# Nanobody substitutions against a Sulfuricurvum beta flower protein

The starting design was a 122-residue nanobody (VHH) that sat with all three CDRs against a 4-fold beta flower domain-containing protein from Sulfuricurvum.

Target: MEPIFNRHGRTIGWLYNGVIYDRKNYCRAFIRDFNVFSYNAQHLGIIHKGVFFDKRGQRIAYMDEASYDPRLPIPEISPPPPIPSSAPQAPMNTVPSKTLRDSNHWSPLNWETFLYG

Starting design: EVQLVESGGGLVQPGGSLRLSCAASGFPVNSRRVGWFRQAPGQEREFVALIGARSGSTDYEDSAKGRFTISRDNAKNTVYLQMNSLKPEDTGVYFCAAVKKFSTNRNDADYWGQGTQVTVSS

The predicted pose of the binder on its target:
Amino acid sequence: MEPIFNRHGRTIGWLYNGVIYDRKNYCRAFIRDFNVFSYNAQHLGIIHKGVFFDKRGQRIAYMDEASYDPRLPIPEISPPPPIPSSAPQAPMNTVPSKTLRDSNHWSPLNWETFLYG
Amino acid sequence: EVQLVESGGGLVQPGGSLRLSCAASGFPVNSRRVGWFRQAPGQEREFVALIGARSGSTDYEDSAKGRFTISRDNAKNTVYLQMNSLKPEDTGVYFCAAVKKFSTNRNDADYWGQGTQVTVSS
């Protein structure tokens, strides 16, 4: 599992094999063609060059490799990740909405609100 | 030109230790996720350990936890795998790899080393 960081450089979850896990090791979302979906097939946002964006194109989280962007905080060294729990089967009928990316703003959403859609 | 060169493999008895080195050129080792993978004869290449890019956060496959340690030395541009308490099932060719930038799949590497043989037998 690889860590996901918030606007403060703190670990808020994990990415493993296209599945987004929260800190309690629950599968919350999955990635399909750079689009982030809930397991209820809601389009939550996108991932682009290691940065997660909400549906309004605002930054919500980022991966370690993205942290060389000076707009992003230096991330912490994450705690050891858990063993990935089994992911549910992703819904087949996922339709992305259009999402603006490349916002210079952080999302007003917290990570949990983002994951609920 | 990007190159990854593994060394430090060999023959060791069960319970023994080895230290693998992965010397990188053509990129700073802390600019990419770098991992160790192993392949036993007739089997698919499998993940062993990963070190993150900037943060240096680490992850391990289950059987390696507590026995193996991935680390790096940025001044030498080298990634290491310290392997302790080796078992016969650890036998295989160990590859160093740079994971494709921004890939969501840690097995998706665009650069691989040649591999170094590790054999654990009595």

Numbering is sequential along each chain and follows no antibody scheme. The binder's CDR2 lay along a short target helix, D64 to S67, and nearby loops. Binder R33 formed salt bridges with target E2 and E65, while CDR3 reached target L15, Y16, K49 and G50. All structures and outcomes here were computed rather than measured.

## K101->P

The predicted affinity of K101->P came out behind the starting design, which remained the baseline. Lysine and proline alike only grazed target E65, so the contacts did not explain the loss.

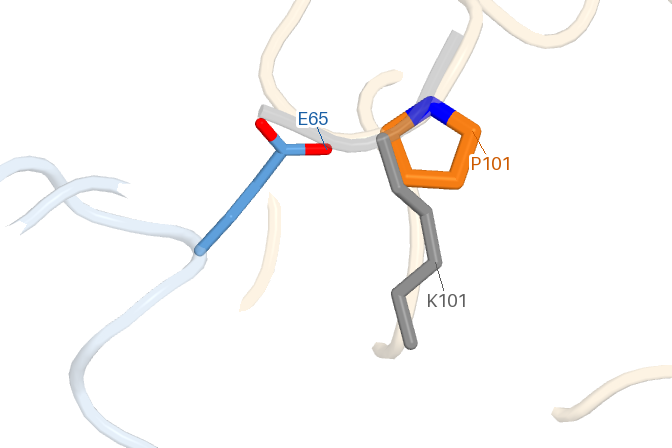
K101->P beside target E65, with the old side chain gray, the new one orange and target residues blue. Each close-up shows one of several predicted models, with close polar atoms joined by dashes; a bond that most other predictions lack is treated as absent in the text.

## T104->V and N105->Y

With T104->V and N105->Y, the binder was predicted to bind more avidly, and both entered the baseline. In CDR3, valine kept threonine's contact with target L15, added G18 and I31, and formed a backbone-to-backbone hydrogen bond with G18. Tyrosine rested against target N17, which asparagine had hardly reached. Valine plausibly suited the nonpolar patch, but neither substitution was tested alone.

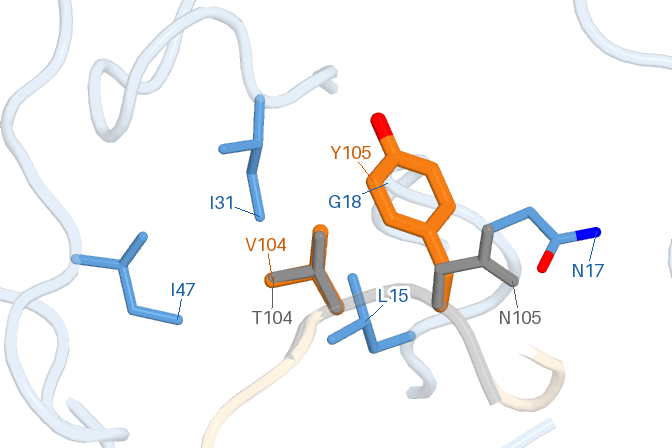
T104->V and N105->Y with target L15, N17, G18, I31 and I47.

## F102->V

The modelled interaction of F102->V lost much strength against the baseline. The CDR3 phenylalanine had lain against target K49, G50 and E65, with a backbone hydrogen bond to E65. The variant could not be placed reliably, perhaps because valine was too small to cover that surface.

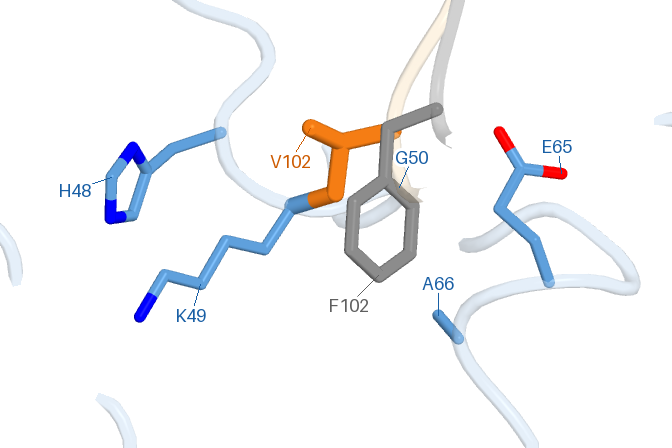
F102->V with target H48, K49, G50, E65 and A66.

## S31->R

S31->R was expected to leave the binder binding more tightly, and it was carried forward. Serine in CDR1 had only brushed target E65 and Y68, whereas arginine settled against Y68. Its length and flat guanidinium group probably suited an aromatic neighbour.

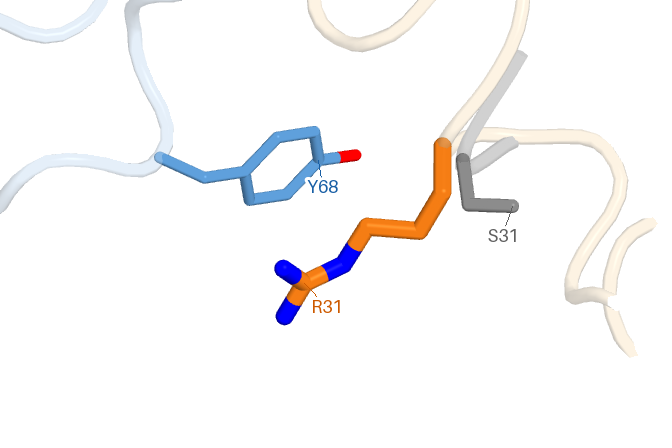
S31->R with target Y68.

## G56->R and F102->D

The variant with G56->R and F102->D was predicted to lose a great deal of affinity. No dependable binding mode emerged. Glycine had been at the edge of target D64, and phenylalanine had covered target K49, G50, E65 and A66. Aspartate removed the ring and risked repelling E65, though the bulky arginine may also have contributed.

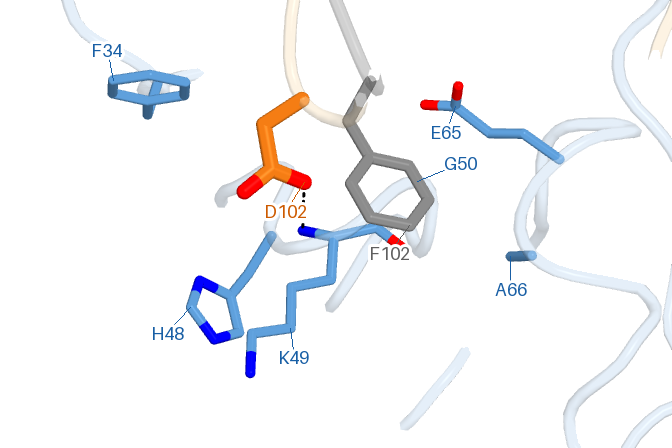
F102->D with target F34, H48, K49, G50, E65 and A66.

## S55->V and R106->V

Following S55->V and R106->V, the binder was computed to bind more tightly, and this design became the baseline. Binder V55 gave up serine's side-chain hydrogen bond to target D64, kept the backbone one, and touched I77 as well as P75. Binder V106 lost arginine's contact with target Y16, and binder R54 stopped packing against target S67. Added hydrophobic contact at position 55 may have outweighed these losses, but the two substitutions were not separated.

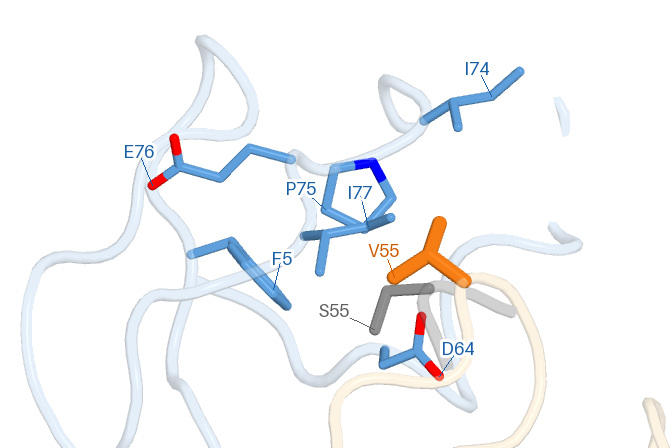
S55->V with target F5, D64 and I74 to I77.

## D59->Y

Set against the baseline, the predicted affinity of D59->Y came out far behind. The CDR2 aspartate had hydrogen-bonded to the backbone of target M1 and nestled against M1 and P81. Tyrosine gave no trustworthy pose, possibly because its ring did not fit there.

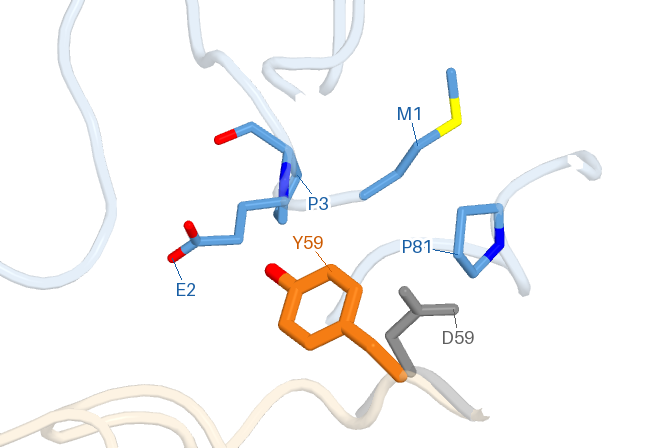
D59->Y laid onto the earlier pose, with target M1, E2, P3 and P81.

## D59->V

With D59->V, the binder was expected to bind less avidly. Valine still touched target M1 but lost the hydrogen bond and the P81 contact, while binder V106 gained contact with target E2. This suggested that position 59 needed a hydrogen-bond acceptor as well as compactness.

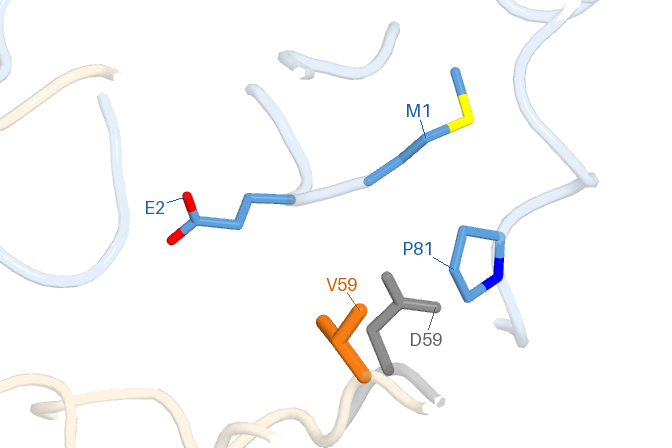
D59->V with target M1, E2 and P81.

## A53->L and Y105->L

The computed interaction of the design with A53->L and Y105->L weakened greatly. Binder L53 added contact with target Y68, and binder L105 still met target N17. However, binder R54 and V55 lost their backbone hydrogen bonds to target D64, and binder S57 lost its bond to the backbone of target S78. Extra bulk at position 53 may have levered CDR2 away.

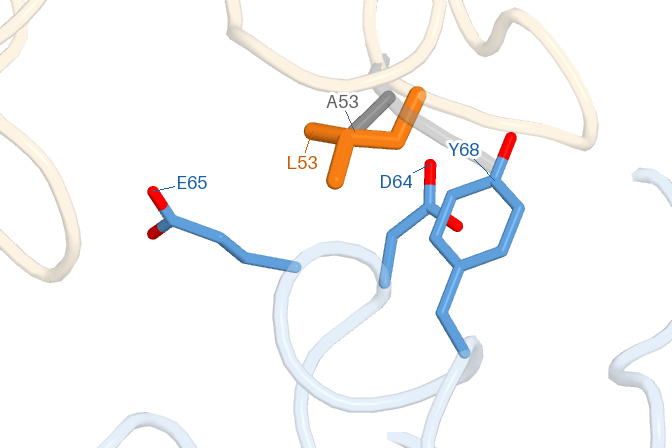
A53->L with target D64, E65 and Y68.

## R54->K and Y105->S

R54->K with Y105->S was predicted to leave the binder binding far less tightly. Its placement on the target became uncertain. Arginine had hydrogen-bonded to the backbone of target S67 and leaned on Y68 and I74, while tyrosine had covered target N17. Keeping the positive charge was not enough in this pair, though either substitution could have caused the loss.

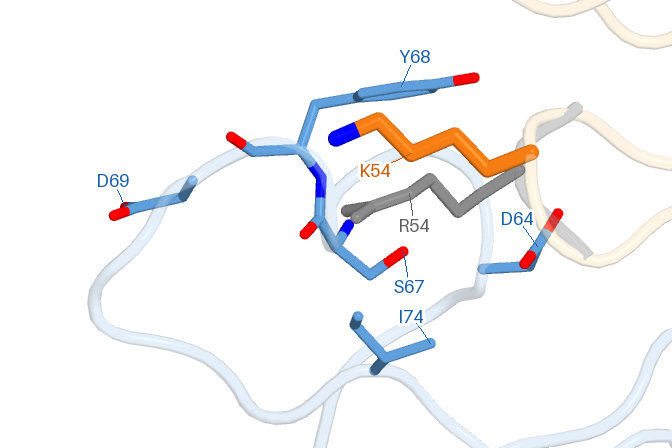
R54->K laid onto the earlier pose, with target D64, S67, Y68, D69 and I74.

## G52->D

The G52->D variant was expected to lose affinity sharply. Glycine had made only glancing contact with target D64, and aspartate yielded no convincing complex. A side chain here probably crowded CDR2 or brought like charges together.

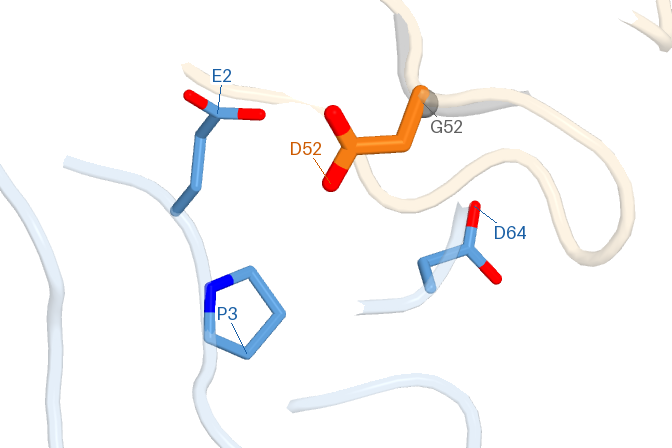
G52->D laid onto the earlier pose, with target E2, P3 and D64.

## A53->Y and V104->Q

Following A53->Y and V104->Q, modelled binding was much less tight. Tyrosine added packing against target D64 and Y68, but binder N30 and R31 lost their hold on Y68, and binder R54 lost its backbone bond to D64. Glutamine retained target L15 and I31 but left G18, its backbone bond moving to N17. As with leucine, a larger residue 53 seemed to displace its neighbours, although its effect was never isolated.

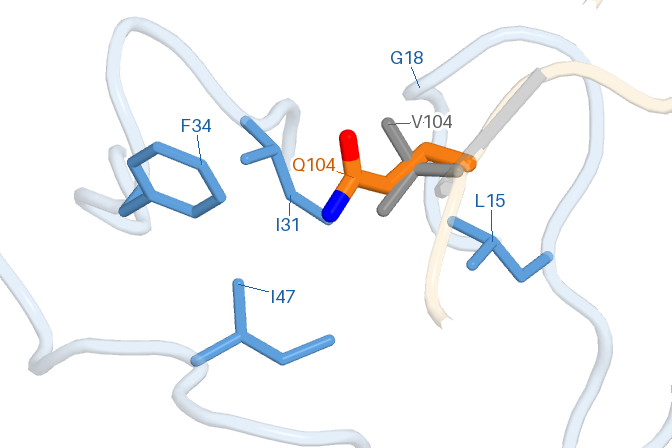
V104->Q with target L15, G18, I31, F34 and I47.

## R54->I

The computed affinity of R54->I fell behind the baseline. Isoleucine kept the backbone bond to target D64 and lay against D64 and Y68, but lost the S67 bond and the I74 contact. Binder N30 also lost its bond to target Y68, and binder F102 its contact with target A66. Arginine's reach and polar tip apparently mattered.

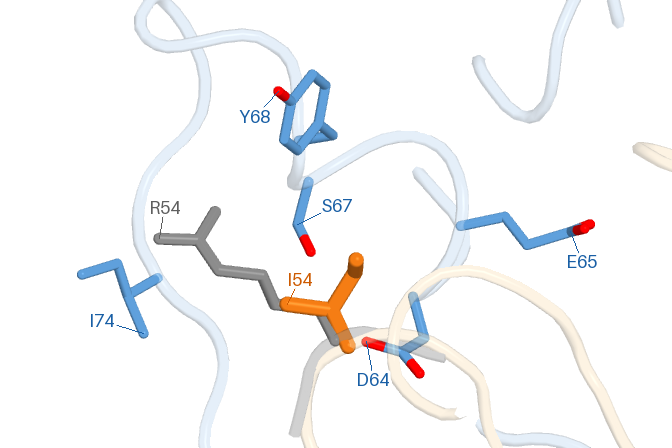
R54->I with target D64, E65, S67, Y68 and I74.

## R54->V and G56->K

With R54->V and G56->K, the binder was predicted to bind less avidly. Like isoleucine, valine held target D64 and Y68 but missed S67 and I74, again suggesting insufficient reach. Lysine found no lasting partner. Binder R33 gained packing against target E65 while binder A53 lost it, and the links from binder S57 and F102 to target S78 and A66, respectively, disappeared.

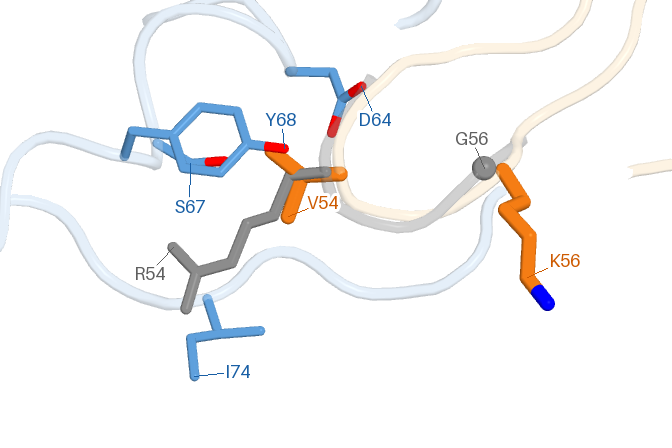
R54->V and G56->K with target D64, S67, Y68 and I74.

## N30->K and D59->L

The modelled interaction of the design with N30->K and D59->L was far weaker than the baseline's. Neither new residue engaged the target steadily, so the hydrogen bonds to target Y68 and M1 were gone. The binder shifted, its R33 and L50 no longer resting against target E2 and its S57 releasing target S78. The original polar residues may have helped fix its orientation.

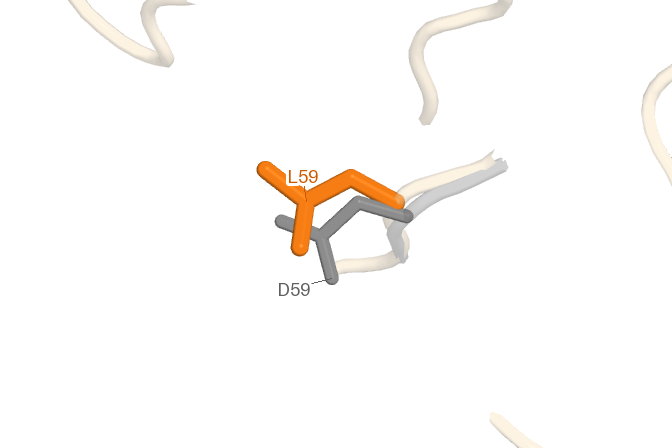
D59->L, with the old binder laid onto the new pose and no target residue close enough to draw.

## K101->P on the updated baseline

K101->P was expected to leave this binder binding about as tightly, and it was not kept. Both residues again only skimmed target E65. The contacts did not show why the substitution had fared worse in the starting design.

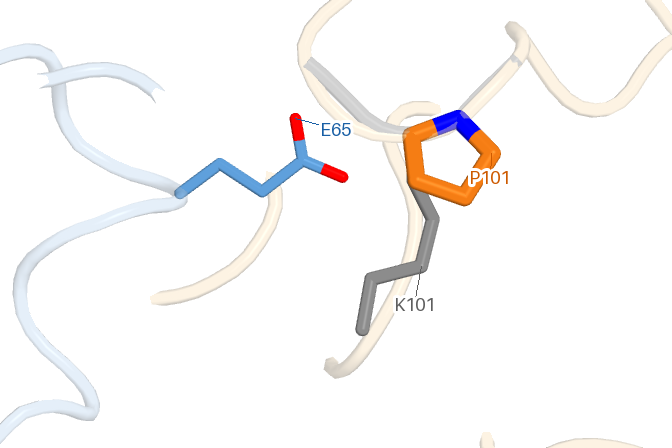
K101->P with target E65.

## Final design: S31->R, S55->V, T104->V, N105->Y and R106->V

The best design carried these five substitutions. Its predicted binding was far better than that of the starting design, and its interface was modelled with confidence.

Final sequence: EVQLVESGGGLVQPGGSLRLSCAASGFPVNRRRVGWFRQAPGQEREFVALIGARVGSTDYEDSAKGRFTISRDNAKNTVYLQMNSLKPEDTGVYFCAAVKKFSVYVNDADYWGQGTQVTVSS

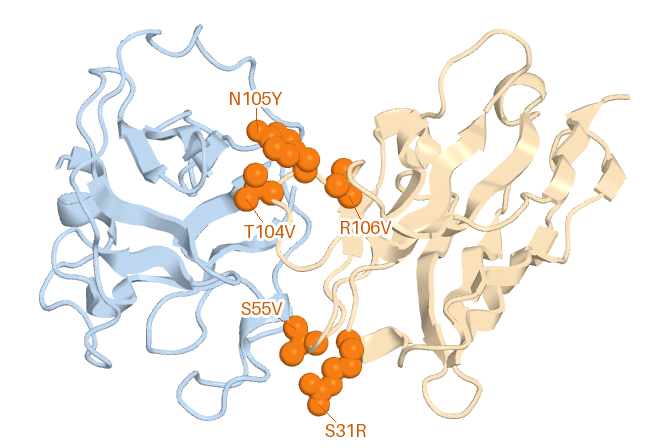
The final complex, with the target pale blue, the binder pale orange and side chains that differ from the start as orange spheres.

## What the target wanted from a binder

The predictions favored a CDR2 held close to target D64 by backbone hydrogen bonds, with small residues at binder positions 52 and 53. They favored arginine at 54 to reach target S67 and I74, aspartate at 59 to bond with target M1, and phenylalanine at 102 over target K49, G50 and E65. Binder R33 kept its salt bridges but was never varied.

Predicted gains accompanied added packing around this core: arginine at 31 against target Y68 and, within paired substitutions, valines at 55 and 104 against nonpolar patches and tyrosine at 105 against target N17. The predictions argued against an acid at 52, bulk at 53, shorter side chains at 54, hydrophobic or aromatic residues at 59, and removing the ring at 102.